The target was a three-helix bundle dimerization domain-containing protein from Streptomyces.

Target sequence: MATDPREDEAIRGVYEQLKAAYGETHSPGDIQAVVAGACAVFGDGPVRDFIPILVEHRARRILDGASG

Starting nanobody, numbered sequentially along the chain: QVQLVESGGGLVQTGGSLRLSCAASGRTSSIYSVGWFRQAPGKEREFVSSIYLKFAIPFYANSVKGRFTISRDNAKNTVYLQMNSLKAEDTAVYYCAADTPNRYSYSSLGSYDYWGQGTQVTVSS

Backbone model:
Amino acid sequence: MATDPREDEAIRGVYEQLKAAYGETHSPGDIQAVVAGACAVFGDGPVRDFIPILVEHRARRILDGASG
Amino acid sequence: QVQLVESGGGLVQTGGSLRLSCAASGRTSSIYSVGWFRQAPGKEREFVSSIYLKFAIPFYANSVKGRFTISRDNAKNTVYLQMNSLKAEDTAVYYCAADTPNRYSYSSLGSYDYWGQGTQVTVSS
């Protein structure tokens, strides 16, 4: 997906929240990979307003041990 | 460095199946994730699927979820994309790509450092 500074900053915020929540059980690299993979699922579609929320939700499911 | 070679593409009828392979060589221990992307003529390259190798965590674009399965054979340094129930819309050149640890962006395709040359998949009625 193209680098939109607002979206990229929001996704960085998601990563930081997940690092705080899951950092005791998952490495920063693992969390980054899960966030990146979740982001990739949504591609470059035209409706972007909810992407950070959807990415967070999917990443939390994966980090809690659910399959995506 | 890392070299990626795709194979398994070809011509298949709608409803058919193909299995793509992405064989990695070189410094493969540095590979973090492997992804599949595709590009149809006149379109942007789009994400298909990826696998985070450490825990074999798969990710799928919504358009392929339920039809495609990504997997890894650790002994062969190879990632597979099993493509079932193929549709005309799946016609494209398929590329595998490898991600190594980096911080280019949290939200973009630019995190993949190494790319294969592509394999053609053509789905006909």

All structures and changes in binding described here were predicted by computation, and none was measured.

## Round 1: Y52R

Y52R, in the binder's CDR2, ranked worse than the starting design, which remained the template. The tyrosine had hydrogen-bonded to target D30 and rested against D30 and A33. Arginine might seem a natural partner for an aspartate, but the variant could not be placed reliably. A flexible, charged chain was probably a poor replacement for a ring that supplied both a flat surface and a hydroxyl.

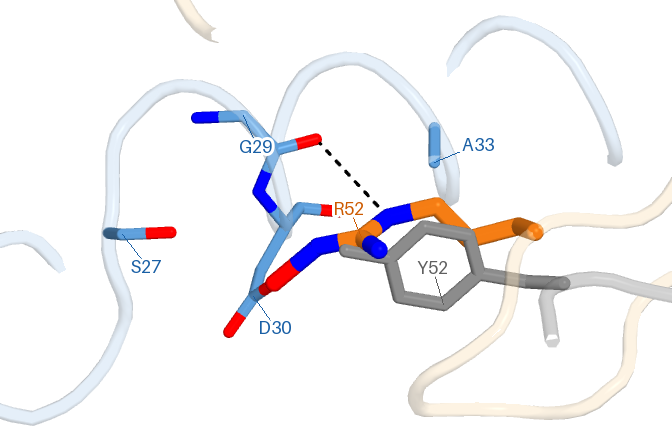
Y52R beside target S27, G29, D30 and A33, with the old side chain gray, the new one orange and target residues blue. Here and below, any dashes link polar atoms that lie close in one sampled model; a bond that most other predictions lack is treated as absent in the text.

## Round 2: S105A and Y106R

Together, the CDR3 substitutions S105A and Y106R ranked worse. Binder S105 and the backbone of Y106 had hydrogen-bonded to target D8, while the tyrosine lay against target I11, R12 and Y15. No dependable pose emerged. Losing the serine hydroxyl or bringing a positive charge near target R12 could each have contributed.

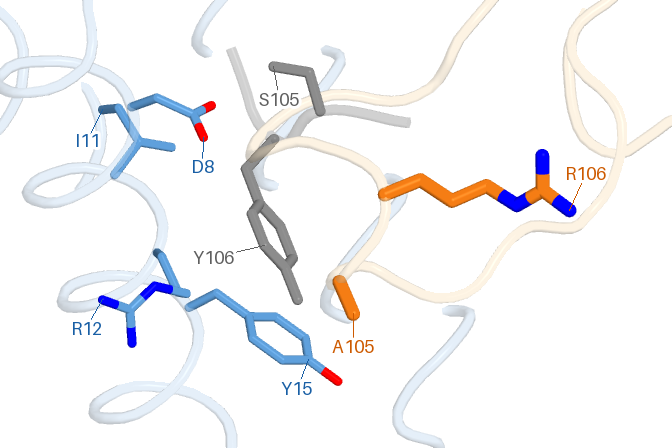
Y106R and S105A laid onto the earlier pose, with target D8, I11, R12 and Y15.

## Round 3: S50N

The CDR2 substitution S50N also ranked worse. The serine had only grazed target G37, and with asparagine the binder's position became uncertain. A helical glycine lets a partner approach closely, so there may have been little room for a larger side chain.

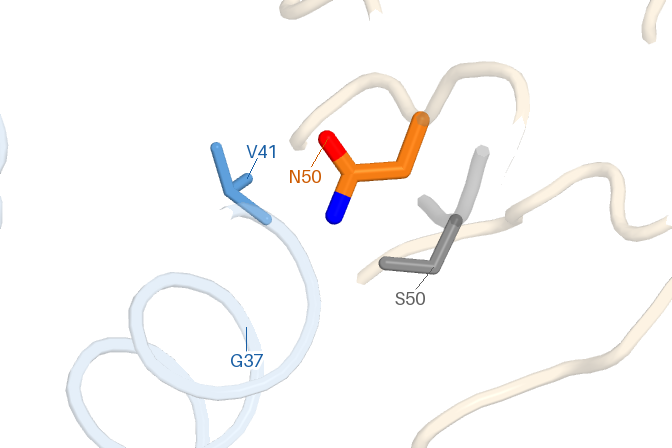
S50N with target G37 and V41.

## Round 4: I57V

I57V, in CDR2, ranked better and became the template. Valine kept the isoleucine's contact with target I62, but the pose shifted. Binder Y32 gained contact with target D30, binder Y52 reached target V34, and binder S105 formed a backbone hydrogen bond to target Q32. Framework K65 also ceased to sit near the like-charged target R58. Removing one carbon apparently let the whole binder settle more favorably.

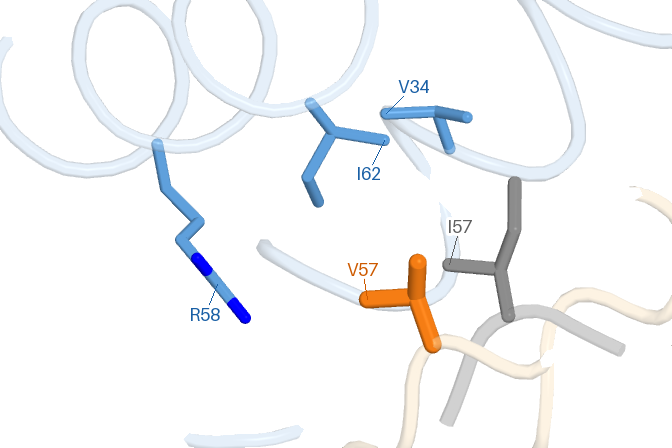
I57V with target V34, R58 and I62.

## Round 5: S107H and L109Q

Combining S107H with L109Q in CDR3 produced a design that ranked worse. In the template, S107 merely brushed target A2 and L109 had no consistent partner, yet the variant lacked a reliable pose. Such sparse contacts did not explain the result.

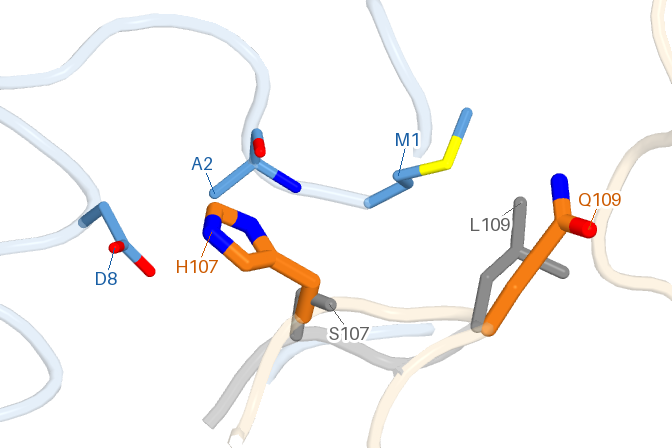
S107H and L109Q laid onto the earlier pose, with target M1, A2 and D8.

## Round 6: Y32W

With Y32W in CDR1, the design ranked far worse. The tyrosine had lain against target G29 and D30 at the beginning of a helix, whereas the tryptophan variant found no convincing placement. Aromatic character alone was evidently insufficient, and the site may have depended on tyrosine's narrower ring or its hydroxyl.

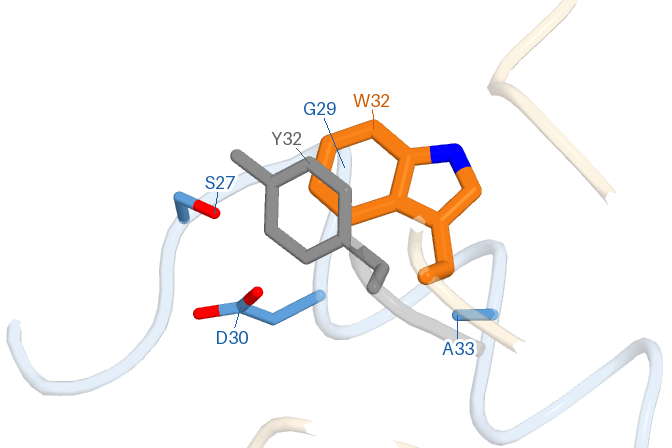
Y32W with target S27, G29, D30 and A33.

## Round 7: D99A and Y106A

The CDR3 pair D99A and Y106A ranked worse. Binder D99 had lightly touched target Q32 and A33, and binder Y106 had leaned on target R12 and Y15. Neither alanine held a lasting contact, although binder Y104 moved against R12. That rearrangement may have made up only part of the lost surface, but the cost could not be assigned to either substitution.

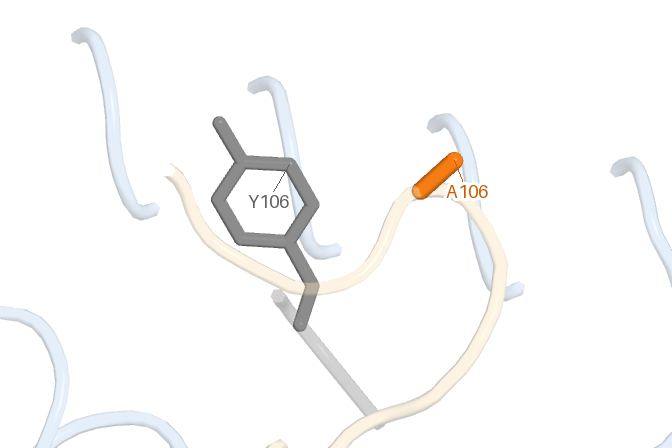
Y106A with the old binder laid onto the new pose, where no target residue was close enough to be drawn.

## Round 8: S105N

S105N, in CDR3, left the ranking about the same, and the template was kept. The backbone hydrogen bond from this position to target Q32 disappeared, while binder D99 formed a hydrogen bond to Q32 instead. Binder Y106 lost contact with target R12, and binder S108 with target A40. The loop seemed able to exchange partners with little net effect.

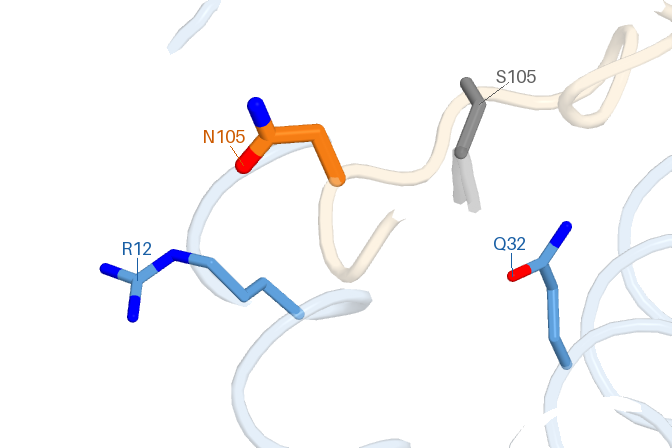
S105N with target R12 and Q32.

## Round 9: Y52N

Y52N ranked far worse. In this template the CDR2 tyrosine hydrogen-bonded to target D30 and touched D30, A33, V34 and I62, spanning two helices. With asparagine, the complex could not be modelled confidently. An amide can donate a hydrogen bond, but this one was probably too short and polar to replace the ring across that largely nonpolar patch.

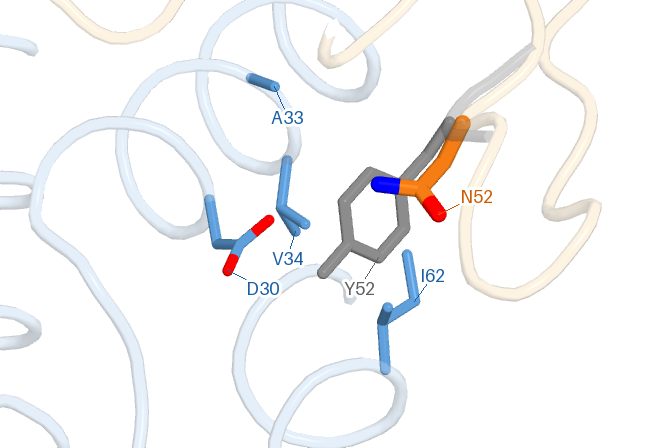
Y52N laid onto the earlier pose, with target D30, A33, V34 and I62.

## Round 10: F59W and Y104E

A design carrying F59W in CDR2 and Y104E in CDR3 ranked far worse. Binder F59 had fitted against target G37, A38, V41 and I62, and binder Y104 against target P28 and Q32. The variant had no trustworthy pose. Tryptophan may have crowded the first site, or glutamate may have removed needed ring surface from the second; the pairing left both possibilities open.

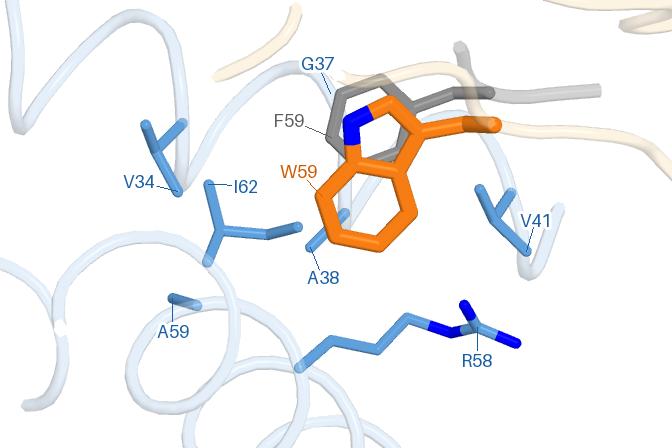
F59W with target V34, G37, A38, V41, R58, A59 and I62.

## Round 11: Y32K and S50L

Y32K in CDR1, together with S50L in CDR2, ranked far worse. The tyrosine had covered target G29 and D30, the serine had just reached target G37, and the new design could not be positioned with confidence. Lysine's potential attraction to D30 did not rescue it. Neither substitution was isolated, but the result agreed with the earlier suggestions that binder position 32 suited tyrosine and position 50 had little spare room.

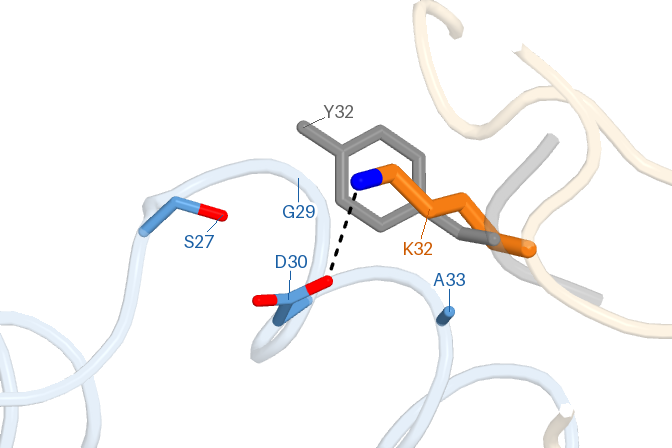
Y32K with target S27, G29, D30 and A33.

## Round 12: N102Q and Y106A

The CDR3 substitutions N102Q and Y106A ranked better, and both entered the template. Binder position 102 had no persistent target contact before or after. At position 106, alanine touched target D8, whereas tyrosine had met R12 and Y15. Binder S105 lost its backbone hydrogen bond to target Q32, and binder S108 its contact with target A40.

These contacts did not account for the gain. Since Y106A had ranked worse when paired with D99A, the outcome depended on the accompanying substitution, perhaps through the shape of the loop.

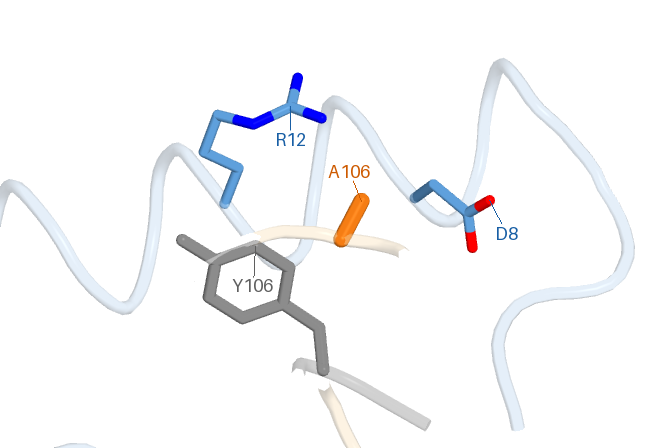
Y106A with the old binder laid onto the new pose, alongside target D8 and R12.

## Round 13: P58N

After P58N in CDR2, the design ranked far worse. The binder's proline had made only glancing contact with target R58 and G68, yet replacing it left the pose unresolved. Proline restricts the backbone, so its likely role was to hold its neighbors, binder V57 and F59, in position against the target.

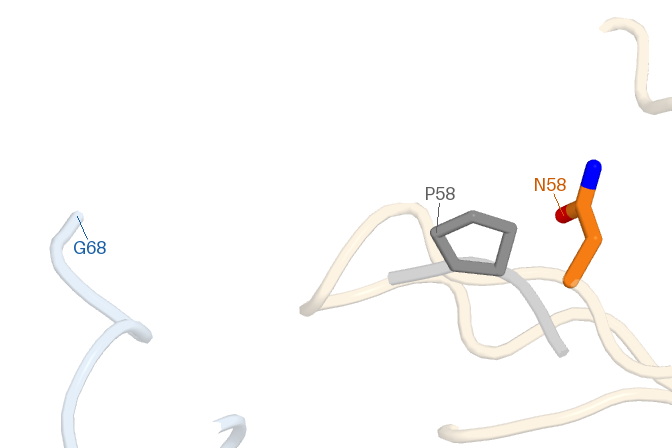
P58N with target G68.

## Round 14: Y104V

Y104V, in CDR3, ranked worse. The tyrosine had touched target Y15 and Q32 and made a backbone hydrogen bond to Q32, but valine retained only the contact with Y15. The pose shifted, separating binder Y52 from target A33 and binder P101 from target Q32. A short, branched side chain apparently could not bridge the two helices as the ring had.

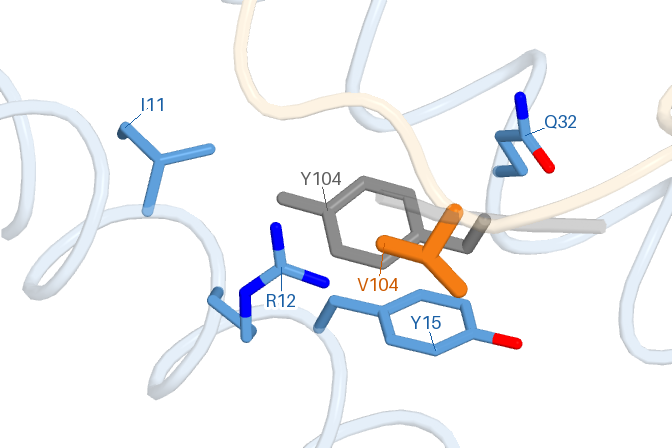
Y104V with target I11, R12, Y15 and Q32.

## Round 15: Y52R

Tried on the updated template, Y52R ranked far worse. The tyrosine had been hydrogen-bonding to target D30 while lying against D30, A33, V34 and I62, and arginine again gave no reliable pose. Taken with Y52N, this suggested that a possible polar partner for D30 was not enough without the ring's packing.

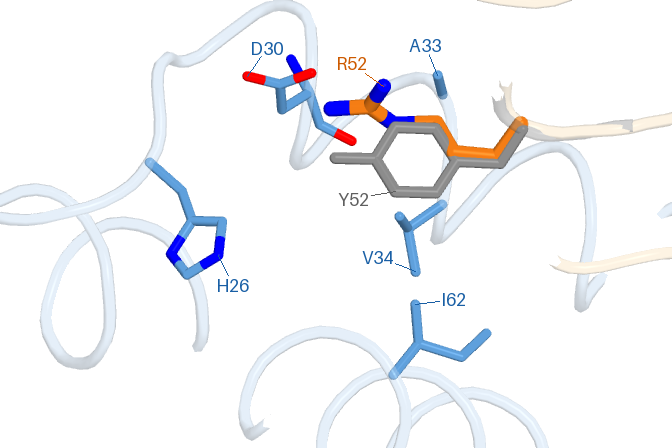
Y52R laid onto the earlier pose, with target H26, D30, A33, V34 and I62.

## Round 16: V57I

Restoring the original CDR2 residue with V57I ranked far worse. Valine had sat against target I62, while isoleucine only skimmed I62 and A66. Contacts were also lost between binder Y32 and target D30, binder Y52 and target I62, and binder P101 and target Q32. The extra carbon seemed to disturb the seating of all three CDRs, consistent with round 4.

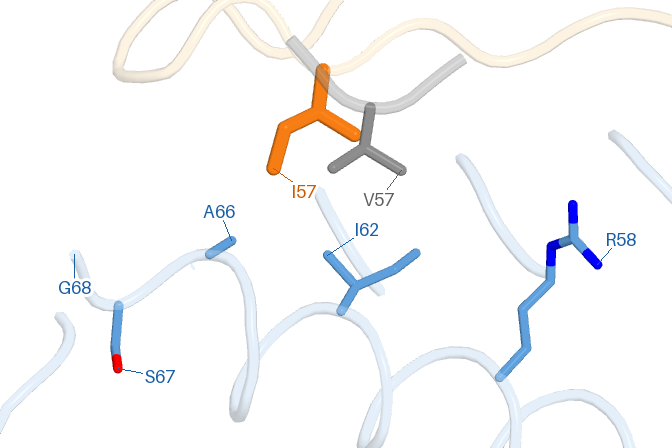
V57I with target R58, I62, A66, S67 and G68.

## Round 17: D99I

D99I, in CDR3, ranked better and was carried into the template. The aspartate had made only faint contact with target A33 and A36. Isoleucine settled against A33, and binder S111 gained a hydrogen bond to target Q32. Alanines offer a carboxylate no side-chain partner, so a nonpolar residue large enough to reach them was plausibly the better match.

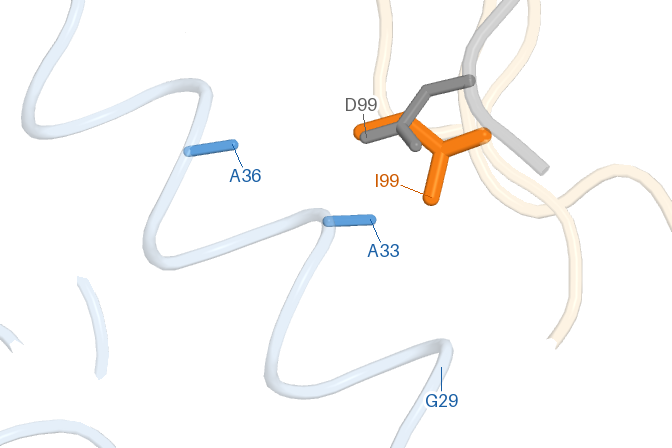
D99I with target G29, A33 and A36.

## Round 18: V57I and I99T

V57I in CDR2, combined with I99T in CDR3, ranked far worse, and the template stood. The binder adopted a different pose, in which position 57 met target V34 instead of I62 and threonine lost the hold that isoleucine had on target A33. V57I alone had already been very costly, so the separate effect of the smaller, more polar threonine was unclear.

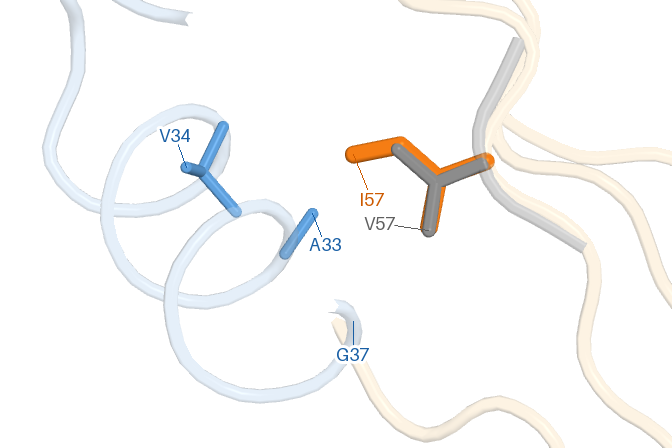
V57I with the old binder laid onto the new pose, alongside target A33, V34 and G37.

## What the predictions favored

The best design came from round 17 and carried I57V, D99I, N102Q and Y106A. It ranked far better than the starting nanobody, and its interface was predicted with confidence.

Final sequence: QVQLVESGGGLVQTGGSLRLSCAASGRTSSIYSVGWFRQAPGKEREFVSSIYLKFAVPFYANSVKGRFTISRDNAKNTVYLQMNSLKAEDTAVYYCAAITPQRYSASSLGSYDYWGQGTQVTVSS

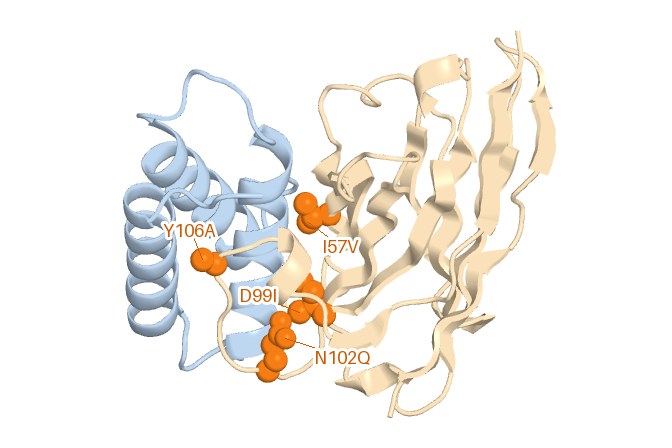
The whole final complex, with the target pale blue, the binder pale orange and the side chains that differ from the start as orange spheres.

The predictions favored closely fitted aromatic and nonpolar side chains along the target helix running from G29 to V41 and against neighboring I62. Tyrosine was preferred at binder position 52, where it hydrogen-bonded to target D30 and covered A33, V34 and I62. It was also preferred at binder position 32, which lay over target G29 and D30 and finally hydrogen-bonded to S27. Binder F59 covered target G37, A38, V41, R58 and I62, although its replacement was never tested alone. Framework F47 met target A40 throughout the comparison of starting and final designs, but was not varied.

Around those rings, size and shape mattered. The models preferred valine to isoleucine at binder position 57, a small serine at 50 and proline at 58. In CDR3 they favored isoleucine over aspartate at 99, facing target A33, and tyrosine at 104, which ended up against target R12, Y15 and Q32. Binder S111 supplied a hydrogen bond to Q32. Position 105 tolerated asparagine, while Q102 and A106 were supported only as a pair.

The predictions argued against trading the tyrosines near target D30 for positive charges, enlarging side chains that already fitted, and shrinking the rings at binder positions 52 and 104. They also cautioned against treating a residue with little target contact as free to change, since it may hold its neighbors in place.